# Substitutions in an antibody Fv modelled against RNA polymerase subunit omega

The target is DNA-directed RNA polymerase subunit omega from Clostridia.

Target sequence: MRQPSLDILMGKMESKYALVVAAAKRARLLTDGAETLINVTPNEANKPVSIALEEIAAGKINVESPKGGIK

Starting Fv, numbered sequentially along each chain: VH: DVQLQESGPSLVKPSQTLSLTCSVTGDSVTSQYWSWIRKFPGNRLEYMGFVSSSGSTLYNPSLKSRISITRDTSKNQYYLDLNSVTTEDTATYYCANAGGVYWGQGTLVTVSA VL: DIVLTQSPATLSVTPGNSVSLSCRASQSIDDFLHWYQQKSHESPRLLIKYVEEYNSGIPSRFSGSGSGTDFTLSINSVETEDFGMYFCQQSDEFIKTFGGGTKLEIK

Predicted structure:
Amino acid sequence: MRQPSLDILMGKMESKYALVVAAAKRARLLTDGAETLINVTPNEANKPVSIALEEIAAGKINVESPKGGIK
Amino acid sequence: DVQLQESGPSLVKPSQTLSLTCSVTGDSVTSQYWSWIRKFPGNRLEYMGFVSSSGSTLYNPSLKSRISITRDTSKNQYYLDLNSVTTEDTATYYCANAGGVYWGQGTLVTVSA
Amino acid sequence: DIVLTQSPATLSVTPGNSVSLSCRASQSIDDFLHWYQQKSHESPRLLIKYVEEYNSGIPSRFSGSGSGTDFTLSINSVETEDFGMYFCQQSDEFIKTFGGGTKLEIK
């Protein structure tokens, strides 16, 4: 069995989950009219989710993971 | 409560500029982005574009350089200018907020010689 | 452009019966799909946002489901006030697009 330990799996999954949740939450705010937090000129193909991810990558959005984890 | 109301001419001649005003009450025109949408005969809806809270604009590429959306923060209004209209621009024009929760009542604009 | 295809184009129903309206996207739009109702001489009314979330004041007989490319608006026990046009709309891009609509009419 090559399954990661529970601690590693939960940390890895929670980090990816936290990123997905933060991006989705921010994308909805942008869709609902919020200003962008980065200097990106919208173009015709620009997507709210893509801008949300760039904002997270630029450190403009706090992405929080539960600290305590699950044992 | 947020209310939007379109105003402007109901008849425009081909090749002229269609100009509409949306008056916003209950919210600031700078609080979010504000949109123009139109409904053609035959029930086809087209999203035309928006002006953002910072004043930036984004337009449907189908309208290319014919469209301009502007605002006047002192009057709490935003505007649609559509240049070089043809009969194919005959539609009911709506203003709406970003989330599509609030819409104006719509104004029918007929383009006819 | 993200194309939304609604079916059927017209749906005739007797009040009290239940119906489902289909919206299909030309590419995945995740859950950025919304439903509007428009009655004659009225503005569009937002019913359901983000596939399944109710807008304020929307009756519980409306419900939404789906993800990705296939979405459904269900109306349980249609009432006479429900007759009119229904449109789906995507917000996966800043320039939104609407479906062609489904007309719900009395049978």

All structures and outcomes described here are computational predictions, and none has been measured.

## 1. VH S54G and Y59R, VL D92S and F94L

In CDR-H2, VH S54 hydrogen-bonds through its backbone to target E35, while VH Y59 has no stable contact. In CDR-L3, VL D92 forms a salt bridge with target K47, and VL F94 lies against target L30, N46, K47, P48 and I51.

The mutant is predicted to be damaging, so the starting Fv remains the working design. No reliable bound arrangement emerges. Leucine may cover too little of the surface beneath VL F94, although the other substitutions could also be responsible.

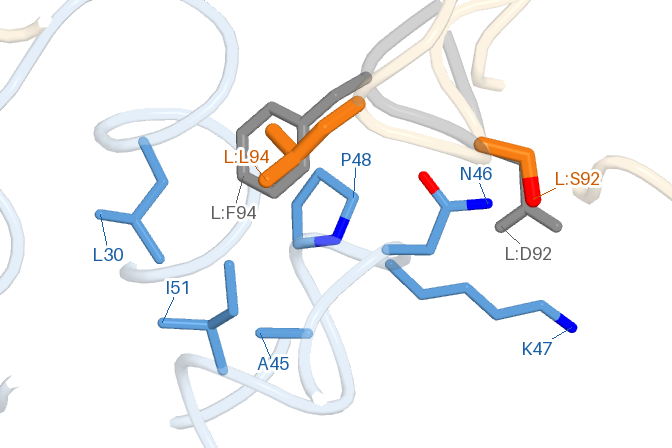
VL F94L and D92S near target L30, K47, P48 and I51, with old side chains in gray, new ones in orange and target residues in blue. Each close-up shows one of several predicted models, with close polar atoms joined by dashes; the discussion ignores those that don't recur across predictions.

## 2. VH G99A, VL E93N

VH G99 in CDR-H3 grazes target D32, and VL E93 in CDR-L3 only brushes target N46, K47 and P48.

The pair is predicted to be tolerated, with no clear gain, and is not retained. VH A99 rests against target D32, while VL N93 stays peripheral. Target T31 gains packing from VL F32 and hydrogen bonds from VL Y50 and K96, yet these additions bring no evident benefit.

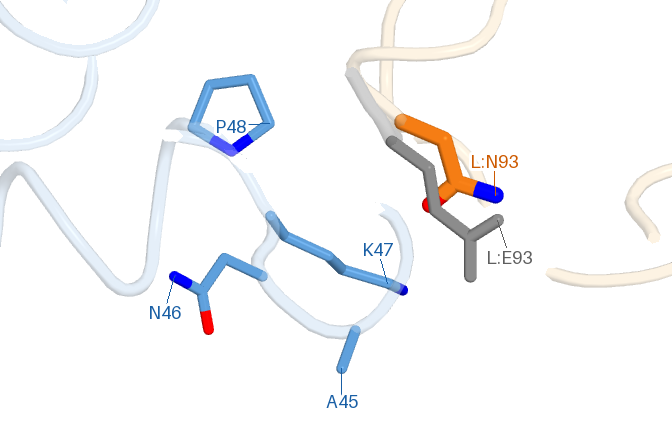
VL E93N beside target A45, N46, K47 and P48.

## 3. VH V29I, VL E93N

VH V29 in CDR-H1 has no persistent contact with the target. Its substitution accompanies that of VL E93, at the edge of target N46 to P48.

The prediction is neutral, and the working design is unchanged. VH I29 remains out of contact and VL N93 only skims target K47 and P48, which suggests that the glutamate's charge contributes little.

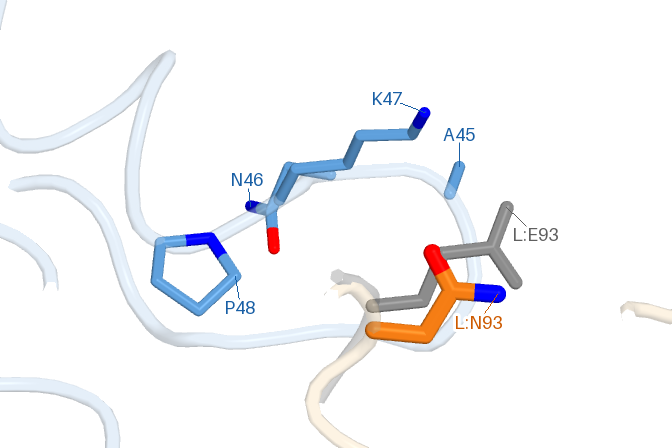
VL E93N and the target segment from A45 to P48.

## 4. VH Y33R

VH Y33 in CDR-H1 hydrogen-bonds to the backbone of target T31 and lies over target G33, where a helix gives way to a loop.

Arginine is predicted to be advantageous and enters the working design. It keeps the contact with target G33 but bonds instead to the backbone of target L30 and A34. Carbonyl oxygens are often exposed at the end of a helix, and a flexible, positively charged donor probably serves them better than a tyrosine hydroxyl.

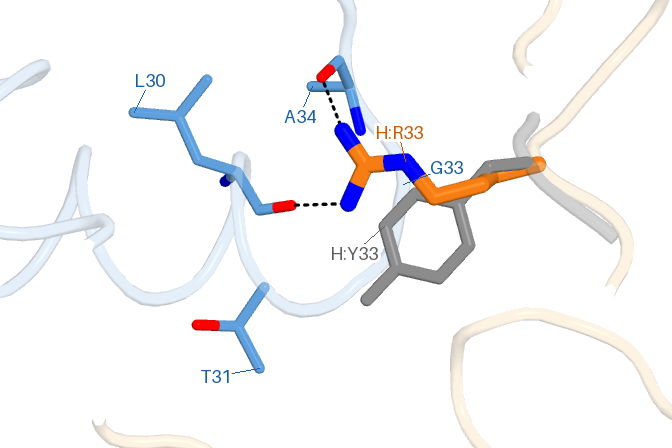
VH Y33R with target L30, T31, G33 and A34.

## 5. VH S53R, VL V51T, D92Y and E93N

VH S53 in CDR-H2 meets target E35 through packing and a backbone hydrogen bond. VL V51 in CDR-L2 has no stable contact, VL D92 pairs with target K47, and VL E93 grazes the same stretch.

Together the substitutions are predicted to be advantageous, and all four are carried forward. VH R53 preserves the serine's contacts, VL Y92 exchanges the salt bridge for packing against target K47, and VL T51 and N93 make little or no contact. Elsewhere, framework residue VH P61 reaches target E44. VH S54 loses its backbone bond to target E35, and VL F94 loses its contact with target L30 and a backbone bond to target N46. An aromatic ring along the lysine's aliphatic stem is a plausible source of the gain, but no substitution can be credited individually.

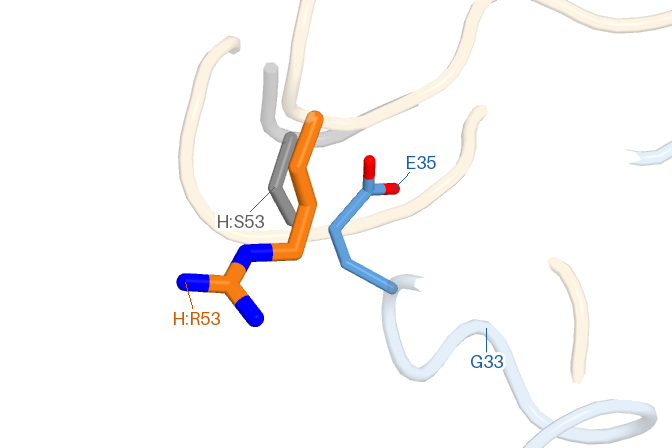
VH S53R near target G33 and E35.

## 6. VL N93Q

VL N93 makes only glancing contact with target K47 and P48. Glutamine extends its amide by one methylene.

This substitution is predicted to be severely damaging and is discarded. VL Q93 brushes target N46 and P48, while VH F50 loses its packing against target P42. The contacts do not explain so large an effect, and neither does length alone, since the similarly sized glutamate and asparagine appear interchangeable in mutants 2 and 3.

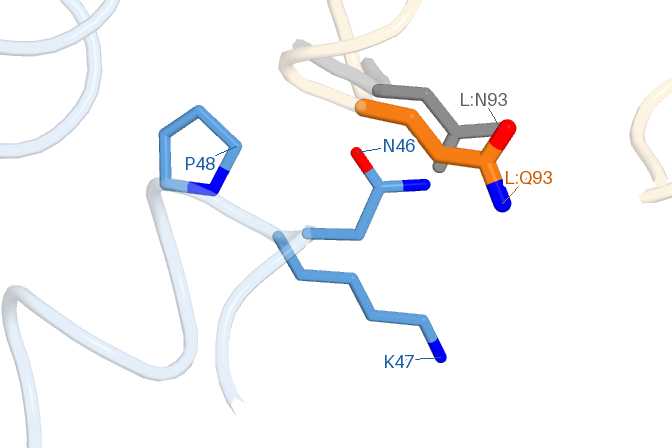
VL N93Q beside target N46, K47 and P48.

## 7. VH L58I and A98G, VL F32L and Y92H

VH L58 in CDR-H2 contacts target N43, and VH A98 in CDR-H3 contacts target D32. VL F32 in CDR-L1 covers target A27, R28 and V49, while VL Y92 lies along target K47.

The prediction is strongly damaging, and the working design stands. The complex cannot be modelled with confidence. Each substitution shrinks or reshapes a packing side chain, so a cumulative loss of fit is likely, though the individual shares are unknown.

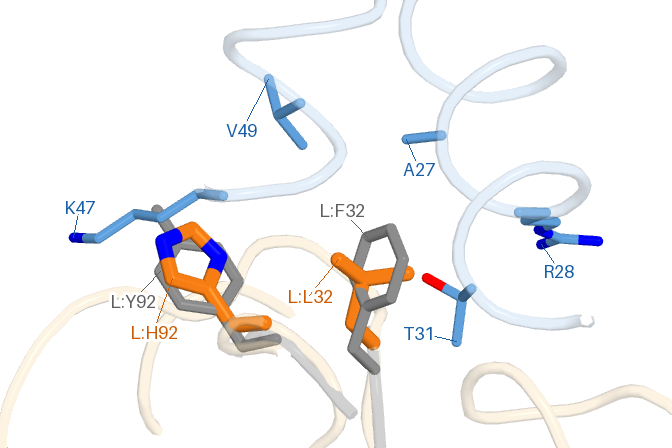
VL F32L and Y92H with target A27, R28, T31, K47 and V49.

## 8. VH G99A, VL D31E

VH G99 lies just within reach of target D32, and VL D31 in CDR-L1 forms a salt bridge with target R28.

Both substitutions join the working design, as the pair is predicted to be advantageous. VH A99 packs against target D32, VL E31 adds packing to its salt bridge with target R28, and VL Y50 gains contact with target T31. The longer acid may fit the arginine better. VH G99A brings no clear gain in mutant 2, but the background differs, so its contribution here remains open.

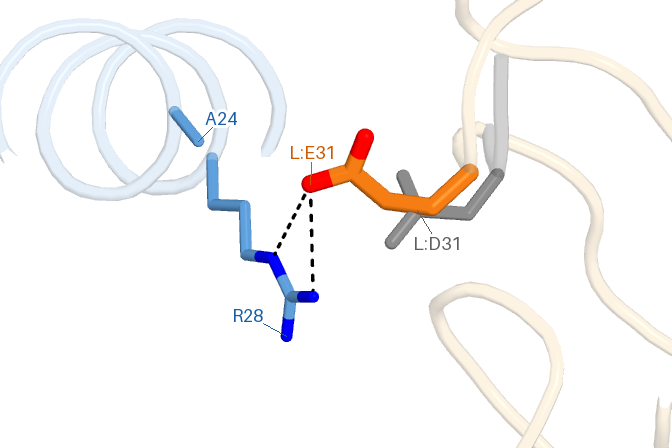
VL D31E near target A24 and R28.

## 9. VH G100L and V101D

Neither VH G100 nor VH V101, both in CDR-H3, contacts the target consistently.

The double substitution is predicted to be damaging and is not kept. The new residues also stay off the target, but other contacts shift. VH F50 and L58 leave target P42, and VH S54 loses its hydrogen bond to target E35, while VH L58 and VL N93 meet target N46 and VL F94 regains target L30. An altered CDR-H3 may therefore change how the whole Fv sits.

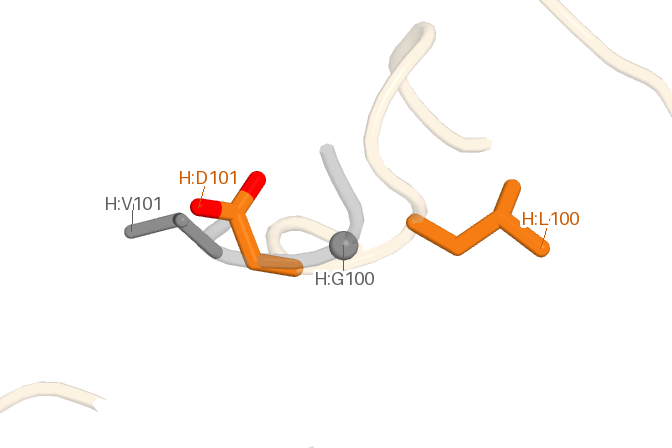
VH G100L and V101D, with no target residue near enough to be drawn.

## 10. VH V29I

VH V29, which lacks a stable target contact, is here substituted alone.

Isoleucine is predicted to be tolerated without benefit, so valine stays. The new residue makes no stable contact either, and VH A98 loses its packing against target D32 at no apparent cost. CDR-H1 can probably accommodate this conservative change.

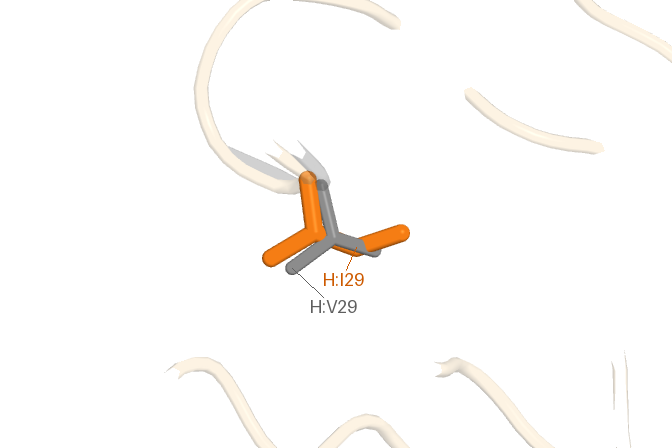
VH V29I, with no target residue close enough to show.

## 11. VH R33Y, VL E31D, E53L and F94L

VH R33 bonds to the backbone of target L30 and covers target G33. VL E31 and the CDR-L2 residue VL E53 both form salt bridges with target R28, and VL F94 contacts target P42, N46, K47, P48 and I51.

A severely damaging effect is predicted, and none of the four is adopted. There is no dependable model of the complex. Two substitutions restore starting residues, one removes a charge partner of target R28, and one removes a broadly packed ring. VH R33Y undoes the gain of mutant 4, but the others may well add to the loss.

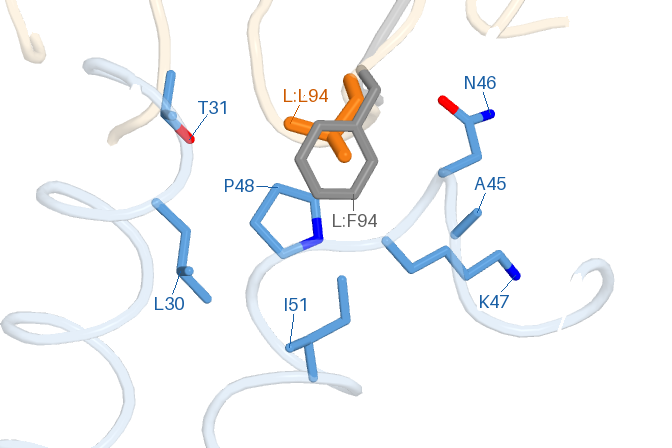
VL F94L among target L30, T31, N46, K47, P48 and I51.

## 12. VH R33L

VH R33 sits at the end of the target helix, bonded to the backbone of target L30 and resting on target G33.

Leucine is predicted to be damaging, and arginine is retained. VH L33 still touches target G33, but its side chain cannot donate a hydrogen bond. Taken with mutant 4, this suggests that the position rewards bonding to the target backbone, with arginine better suited than tyrosine.

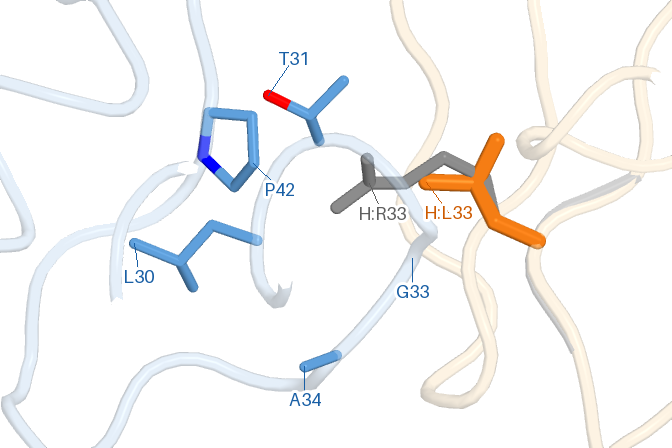
VH R33L with target L30, T31, G33, A34 and P42.

## 13. VH G100L

VH G100 has no steady partner on the target, and is now substituted with VH V101 left intact.

The mutant is set aside, being predicted to be damaging. VH L100 remains out of contact, and the losses at target P42 and E35 seen in mutant 9 recur. New packing of VH L58 against target A45 and N46, and of VL Y92 against target V49, does not compensate. Leucine alone thus suffices for a penalty, perhaps because the loop depends on glycine's small size or backbone freedom.

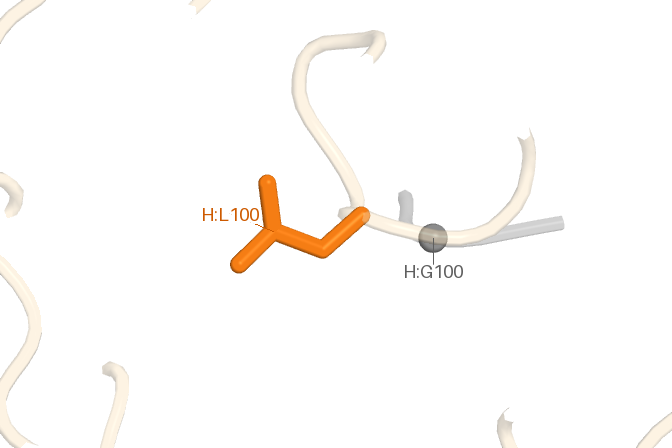
VH G100L, with no target residue within drawing distance.

## 14. VL E31Q, Y92D, N93W and K96Y

VL E31 packs and pairs with target R28, and VL Y92 lies against target K47. In the same CDR-L3 loop, VL N93 skims target K47 and P48, and VL K96 grazes target T31.

The combination is predicted to be highly damaging, leaving the working design as it is. No convincing placement on the target results. Losing a salt bridge and the tyrosine's packing while crowding CDR-L3 with other aromatic rings could account for this, but the effects cannot be separated.

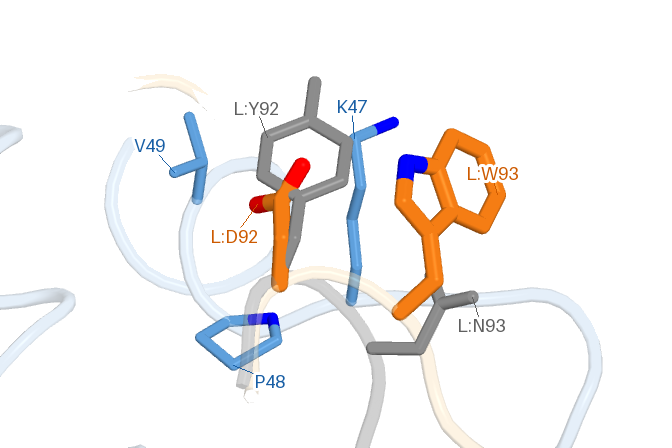
VL Y92D and N93W, overlaid on the working design's pose, near target K47, P48 and V49.

## 15. VH S54N

VH S54 in CDR-H2 hydrogen-bonds to target E35.

Asparagine is predicted to be tolerated but no better, and serine remains. VH N54 keeps a hydrogen bond to target E35 and adds a backbone bond and packing. Serine may already supply what this site needs.

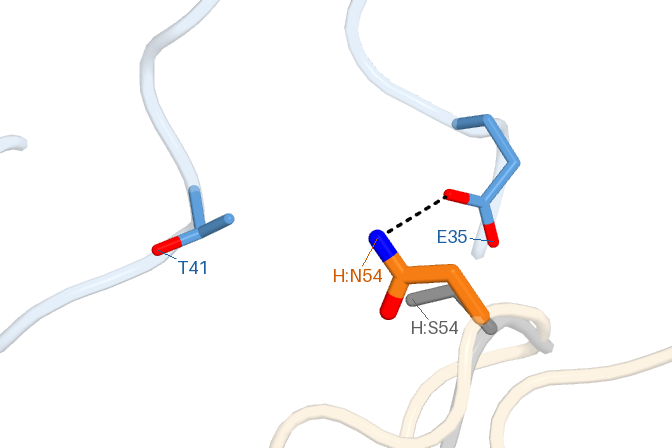
VH S54N beside target E35 and T41.

## The final design and the target's preferences

The best design is mutant 8, which carries VH Y33R, S53R and G99A with VL D31E, V51T, D92Y and E93N. It is predicted to be far better than the starting Fv, and its interface is modelled with confidence.

Final Fv: VH: DVQLQESGPSLVKPSQTLSLTCSVTGDSVTSQRWSWIRKFPGNRLEYMGFVSRSGSTLYNPSLKSRISITRDTSKNQYYLDLNSVTTEDTATYYCANAAGVYWGQGTLVTVSA VL: DIVLTQSPATLSVTPGNSVSLSCRASQSIDEFLHWYQQKSHESPRLLIKYTEEYNSGIPSRFSGSGSGTDFTLSINSVETEDFGMYFCQQSYNFIKTFGGGTKLEIK

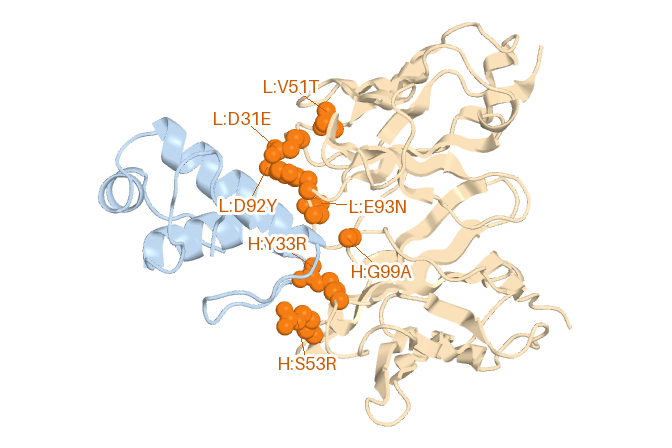
The final complex, with the target in pale blue, the binder in pale orange and side chains that differ from the start as orange spheres.

Along the target helix, the predictions favor acids at VL 31 and 53 around target R28, with aromatic VL F32 and Y50 alongside and small VH A98 and A99 against target D32. At the helix end they favor arginine at VH 33 as a donor to the target backbone, the only gain traced to a single substitution. Target E35 is met by VH R53 and a small polar residue at VH 54, either serine or asparagine.

Across target P42 to I51, the favored design relies on packing, from VH F50, L58 and P61 and from the rings of VL Y92 and F94. Support for individual residues here comes only from modelled contacts and combined mutants.

The predictions disfavor leucine at VH 33, leucine in place of VH G100, and glutamine at VL 93, although the last two positions scarcely meet the target. They also disfavor combinations that remove interface rings or the acids around target R28. Added contacts alone do not reliably signal better predicted binding.